Changes to a minibinder against a MoaD family protein

The target is a MoaD family protein from Eubacteriales.

Target sequence: MRNSRSWVCKMPRGGWLGMMGLNEGKDSMVTISVVFQGNYRLLTGQGRVEIQLPQGSSVNDLIAYLADRYGGDLRDQLIDPGTGKVWSLMALAVNGKILNSVEKFSLILKTGDEVLFLPPALGG

Starting binder sequence: DPEDLAIRRYEFETDGQVLRFEILQIDAADIITSYLGANRMVNDVKDARKKKQILREFVAELIAFKKRNGRPATKAEKMRILRRVRRRVLAQ

Structure prediction before any mutation:
């Protein structure tokens, strides 16, 4: 499978490990609640799932995790195979706040955040 | 699933304005995506106050539609609702 993420998926020499090494405590991970409705619920077989990500993970990191975990049709719903990036019209809600521009997906997630994935908008 | 029946607050910020919706969780994806589509379709409305009013009343009618009919509005029904609300608001 081609690397489809928006950044080059390479671990920097020592950099990633150094950052992780500073997070020796039990709070080095965040737990995110993901809500799947409509087609997303069908594609994943789940209405809600708890996801653990490293501290400092963004919405983009969550999307990449879900694409890798579920693969197949969910990945195609999340990632544009032509660009390797999240679809430009992707929308979701974090704690009920709607993010309707992919530029906002750099938002850093924290434990207790709830993310609702949205199907295509009206008209389309 | 009892979480589907919970009332959840959703908010959308655009042009420095915030619209808030309180909807059943099970309805959230349908209502919010309908809102986002409608927002694009009324982007030609230059009066920001009227644009916000169209969107607020459109969402209110979708919620009422589901409550009244026991099902979400279809795409065609949503388009008719949006056209009616737009016409009514812009006529004032």

Nothing here has been tested at the bench; all structures and effects on binding are a model's predictions.

1. The first mutant combines F12L, in the binder's first strand, with G37A, in its first helix. F12 packs against the target's I98 and N100, while G37 only grazes target L122. Predicted binding is about the same, and the starting design remains the parent. L12 keeps the same partners, A37 brushes target G124, and binder F21 now reaches I98. Position 12 apparently does not need an aromatic ring.

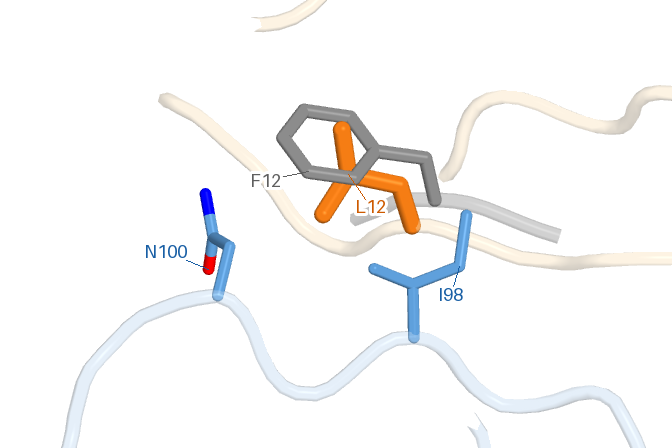
F12L beside target I98 and N100, with the old side chain in gray, the new one in orange and target residues in blue. Each close-up shows one of several predicted models, with close polar atoms joined by dashes; only those that persist from model to model count as bonds in the text.

2. K75G removes a side chain from the third helix that lightly touches the target's L122 and G123. The mutant is level with the parent in silico and is not kept. The glycine has no steady contact with the target, so the lysine's glancing touch probably contributes little.

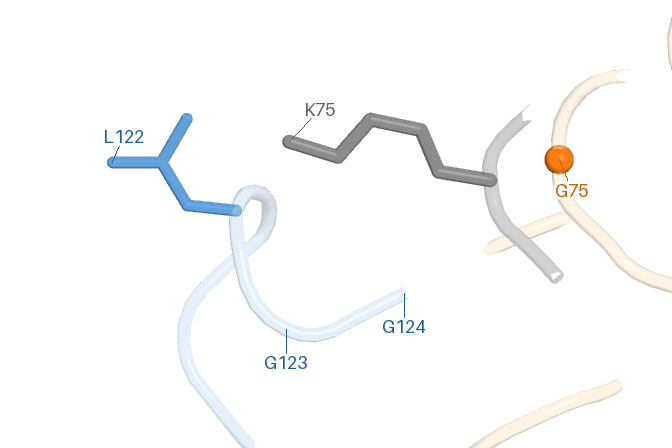
K75G with target L122, G123 and G124.

3. F58D puts a charge in the second helix, where the phenylalanine makes no lasting target contact. Again predicted binding hardly moves, and the parent stays. The aspartate makes no contact either. Elsewhere, binder Q25 gains packing on target V35, while binder E11 loses its backbone hydrogen bond to target I98 and binder A29 leaves target P119, with no evident net cost.

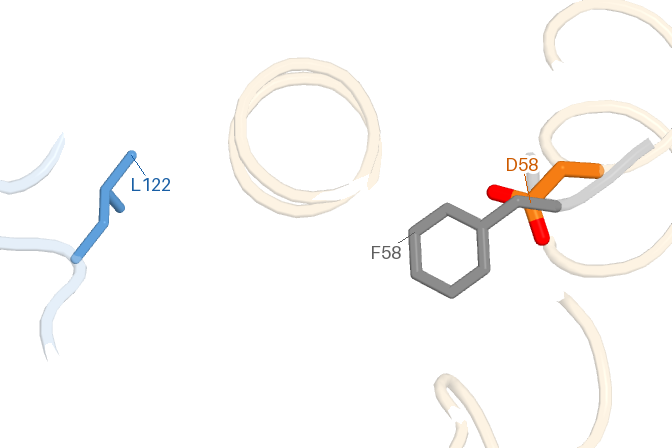
F58D with target L122.

4. E11K comes together with L36N. In the first strand, E11 forms backbone hydrogen bonds with the target's G96 and I98 and lies against K97; in the first helix, L36 packs on target I98 and N100. This mutant is a far poorer predicted binder, with no reliable placement on the target. A lysine might be repelled by K97, and an asparagine would cover the greasy I98 poorly, but the two effects cannot be separated.

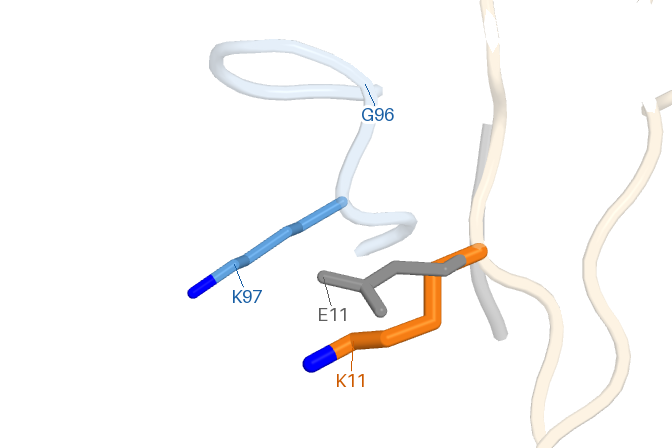
E11K with target G96 and K97, the mutant laid onto the parent's pose.

5. D4E lengthens an acidic side chain in the N-terminal loop that forms a salt bridge with target R41. Alongside it, A28H replaces a first-helix alanine that just reaches target Q37 and L116. The pair underperforms badly in silico, and the complex becomes uncertain. Since D4E keeps its charge, I suspect the histidine is too bulky for the space, though it is not tested alone.

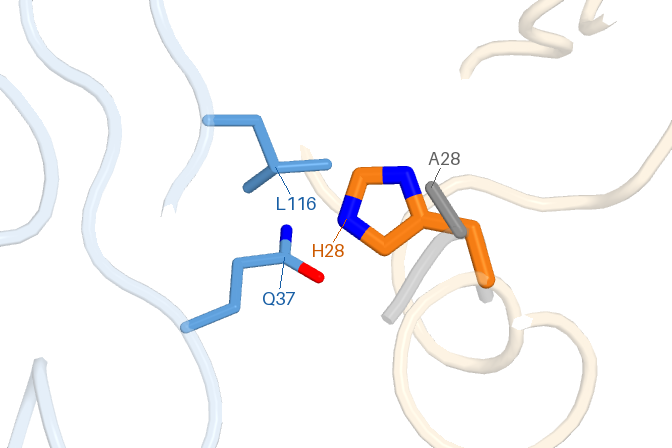
A28H with target Q37 and L116.

6. Y10K and F12L both lie in the first strand. Y10 rests on the target's A93, G96 and L116, and F12 on I98 and N100. The result is a much poorer predicted binder that finds no trustworthy pose. Leucine at 12 is tolerated in mutant 1, which points to Y10K: it trades a broad ring for a flexible, charged chain over a nonpolar patch.

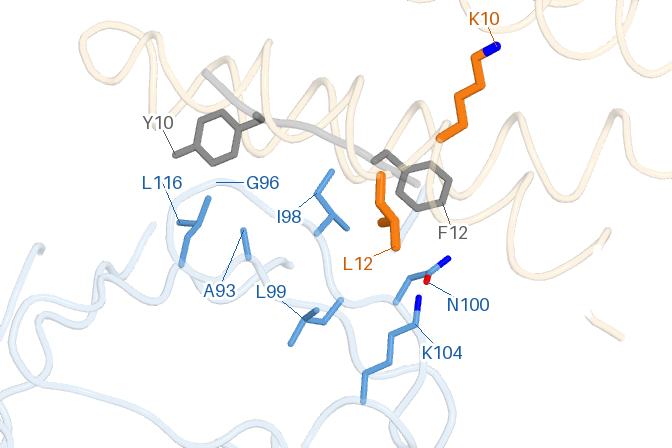
Y10K and F12L with target A93, G96, I98, L99, N100, K104 and L116, the mutant laid onto the parent's pose.

7. Now D4E is paired with F12L, altering the salt bridge to target R41 and the packing on target I98 and N100. This mutant outperforms the parent in silico and replaces it. Both new residues keep the old contacts, but the binder shifts: its F21 gains target I98, its Q25 hydrogen bonds to target R48, and its E3 comes near the like-charged target E114. F21 also reaches I98 in mutant 1, so the smaller leucine may make room for it, although neither change can take the credit alone.

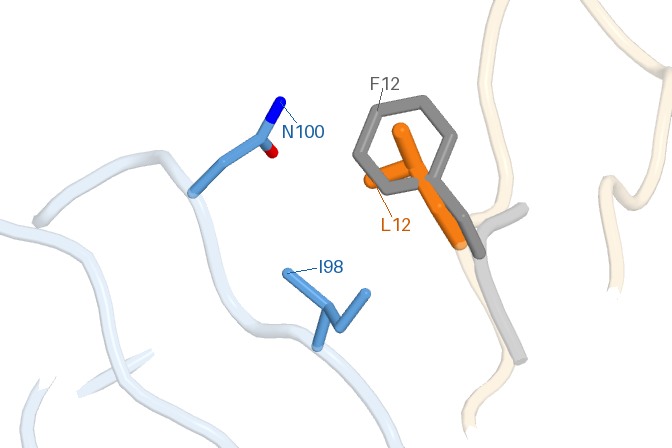
F12L with target I98 and N100.

8. A29V enlarges a first-helix residue that packs on the target's Q37 and P119 and hydrogen bonds to Q37 through its backbone. The mutant is a better predicted binder and becomes the parent. Valine packs on Q37 and L116, while binder Q25 exchanges its hydrogen bonds to target R48 and E114 for one to Q37. The branched side chain probably fills the space beside L116 better than a methyl group can.

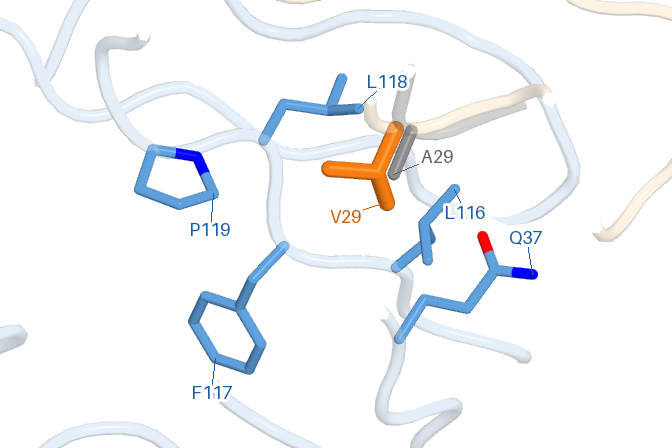
A29V with target Q37, L116, F117, L118 and P119.

9. E4D restores the original aspartate where the glutamate is bridging to target R41. It outperforms the parent in silico and is carried forward. D4 keeps the salt bridge and adds a hydrogen bond to target Q37, while binder Q25 loses its bonds to that residue. The shorter side chain seems to hold its carboxylate within reach of both partners. This also suggests that mutant 7 owes its gain more to F12L than to D4E.

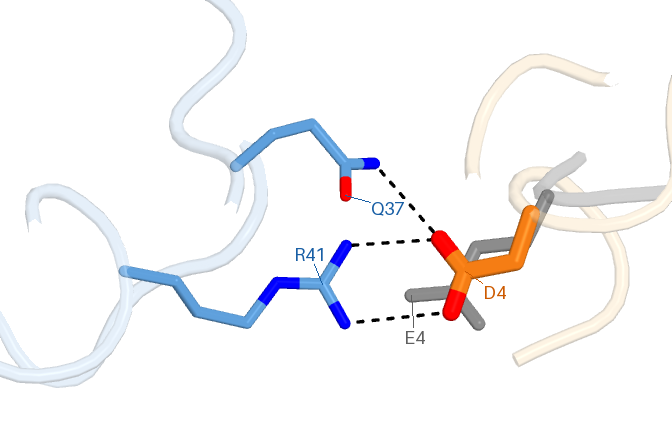
E4D with target Q37 and R41.

10. E11P changes the strand residue whose backbone pairs with the target's G96 and I98. Predicted binding falls sharply, and no credible pose emerges. Proline has no amide hydrogen to donate and fits poorly in a regular strand, so it most likely breaks the pairing between the two proteins.

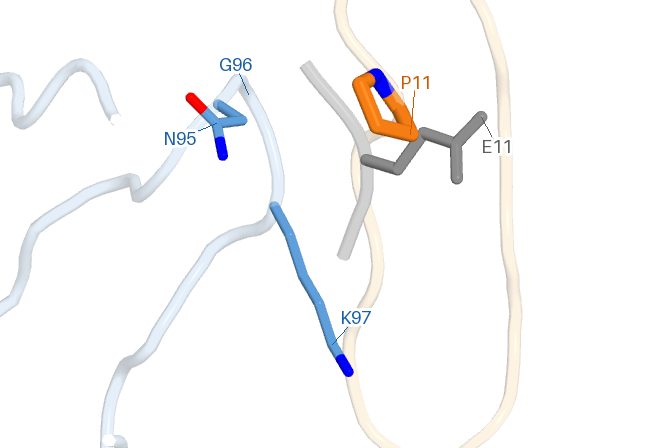
E11P with target N95, G96 and K97.

11. I26R replaces a first-helix isoleucine that has only a passing contact with target Q37. The mutant underperforms the parent by a wide margin in silico. The arginine hardly touches Q37 either, but the pose moves, with binder V29 leaving target L116 and binder L36 gaining target N100. The contacts at position 26 do not explain the loss; the isoleucine may support the binder's own fold.

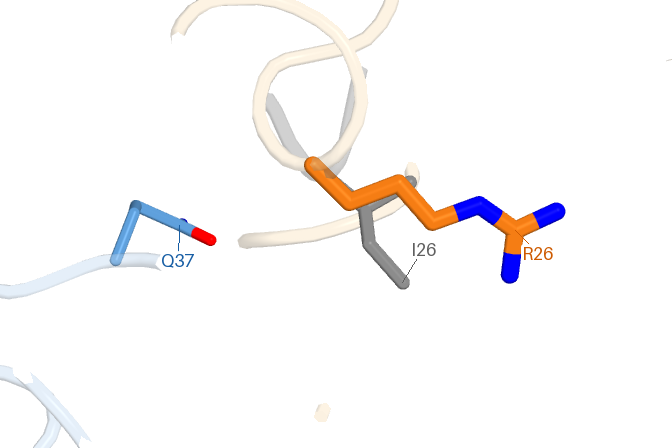
I26R with target Q37.

12. R40I alters a first-helix arginine that packs on target L89, and A48P a second-helix alanine with no steady target contact. Together they make a far poorer predicted binder. Neither new residue holds on to the target, and in the shifted pose the binder's Y10 and F21 lose target I98 and its F58 loses target L122. Isoleucine may be too short to reach L89, or proline may distort the helix; either could be responsible.

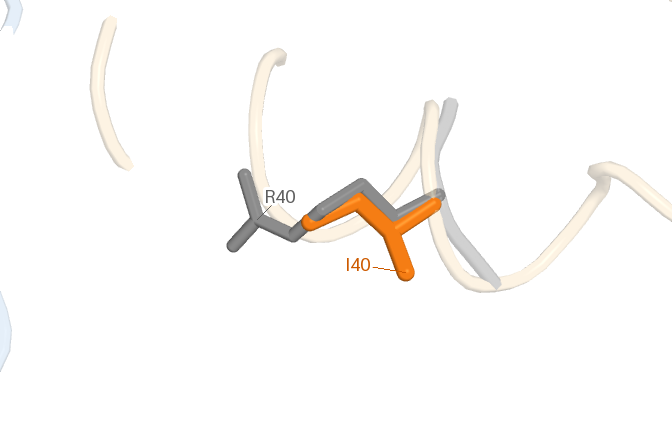
R40I, with the parent laid onto the new pose and no target residue close enough to draw.

13. E11F puts an aromatic ring on the residue that hydrogen bonds to the backbone of target G96 and I98. In silico it underperforms heavily. The backbone bonds survive and the ring packs on target G96 and K97, but the binder moves, and its Y10, V29 and R40 lose target I98, L116 and L89 respectively. Extra local packing seems to come at the expense of the wider fit. Glutamate may also suit the neighboring positive K97, an advantage that lysine, proline and phenylalanine would all forfeit.

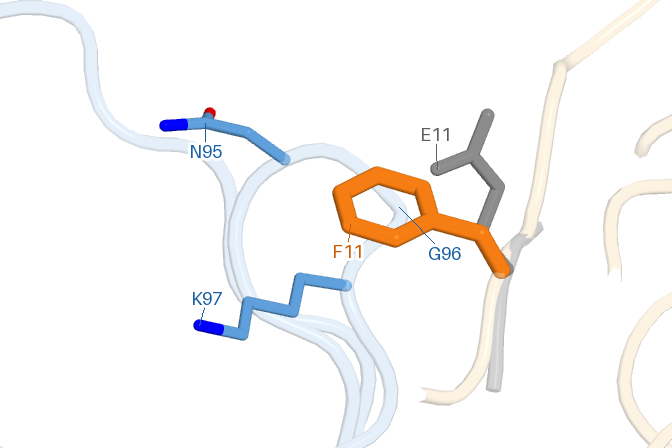
E11F with target N95, G96 and K97.

14. Y10Q is combined with K75Y. Y10 now covers the target's A93, G96, I98 and L116, whereas K75 only skims A121, L122 and G123. The mutant is a much poorer predicted binder and cannot be placed with confidence. As in mutant 6, losing the ring at position 10 is the likelier cause. K75 is dispensable in mutant 2, though that does not show that a tyrosine fits there.

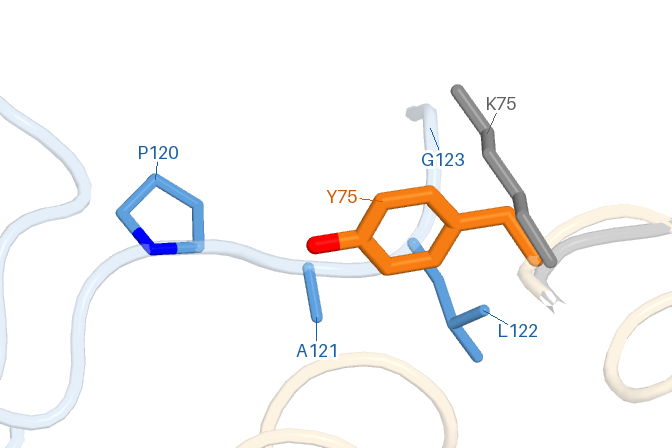
K75Y with target P120, A121, L122 and G123, the mutant laid onto the parent's pose.

15. G37F adds a large side chain where the binder's first helix just meets target L122. It underperforms the parent severely in silico. The ring packs on the target's L122 and G123, but the pose changes and binder F58 loses L122. With alanine tolerated in mutant 1, the problem is probably size, the ring crowding the target's C-terminal tail.

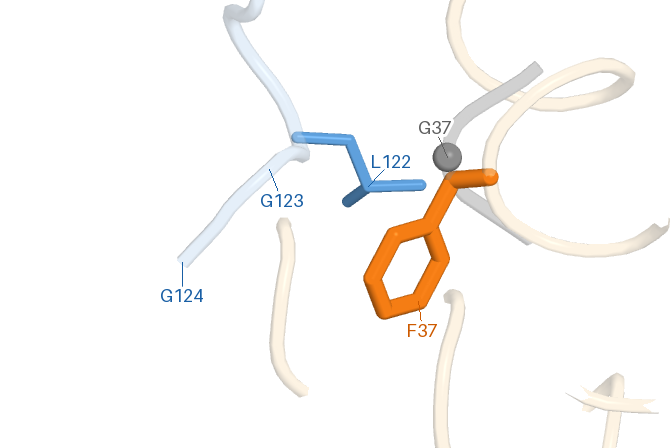
G37F with target L122, G123 and G124.

16. T33K changes a first-helix threonine that sits against the target's L118 and P119. This is a far poorer predicted binder. The lysine retains only P119, and as the binder shifts, its Y10 and F21 lose target I98 and its V29 loses target L116. A long, charged side chain probably cannot settle into the nonpolar site that a compact threonine occupies.

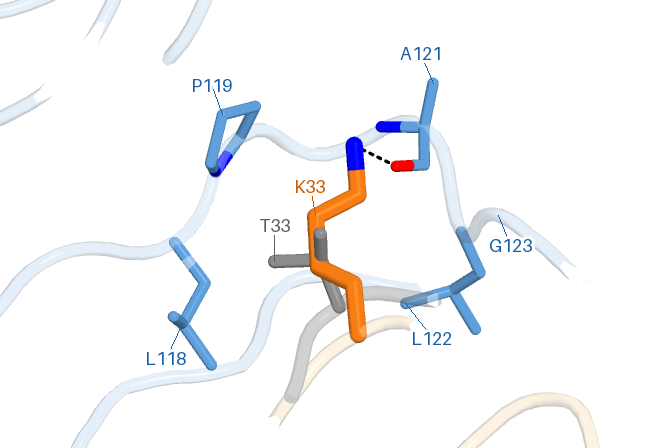
T33K with target L118, P119, A121, L122 and G123.

The best design is mutant 9. It differs from the start only by F12L and A29V, and is a far better predicted binder with a confidently modelled interface.

Final binder sequence: DPEDLAIRRYELETDGQVLRFEILQIDAVDIITSYLGANRMVNDVKDARKKKQILREFVAELIAFKKRNGRPATKAEKMRILRRVRRRVLAQ

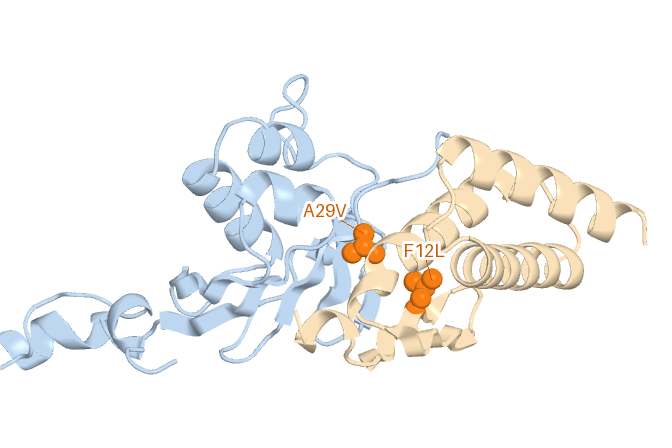
The final complex, with the target in pale blue, the binder in pale orange and the side chains that differ from the start as orange spheres.

The predictions favor a binder that pairs a strand with the target's G96 and I98 and covers the nonpolar surface formed by A93, I98, L116, L118 and P119. On that strand they favor tyrosine at binder position 10, glutamate at 11 and, less certainly, leucine at 12, with F21 joining in on target I98. The first helix does best with compact side chains: valine at 29, threonine at 33 and a small residue at 37, with I32 packing on target I98 and L118. At the edge, aspartate at binder position 4 is preferred to glutamate and reaches both target R41 and Q37.

The predictions argue against proline or phenylalanine at binder position 11, arginine at 26, lysine at 33 and a large ring at 37. From paired changes only, they also caution against lysine or glutamine at 10 and histidine at 28. Added contacts at a single residue do not help when the binder shifts away from the target's I98 and L116.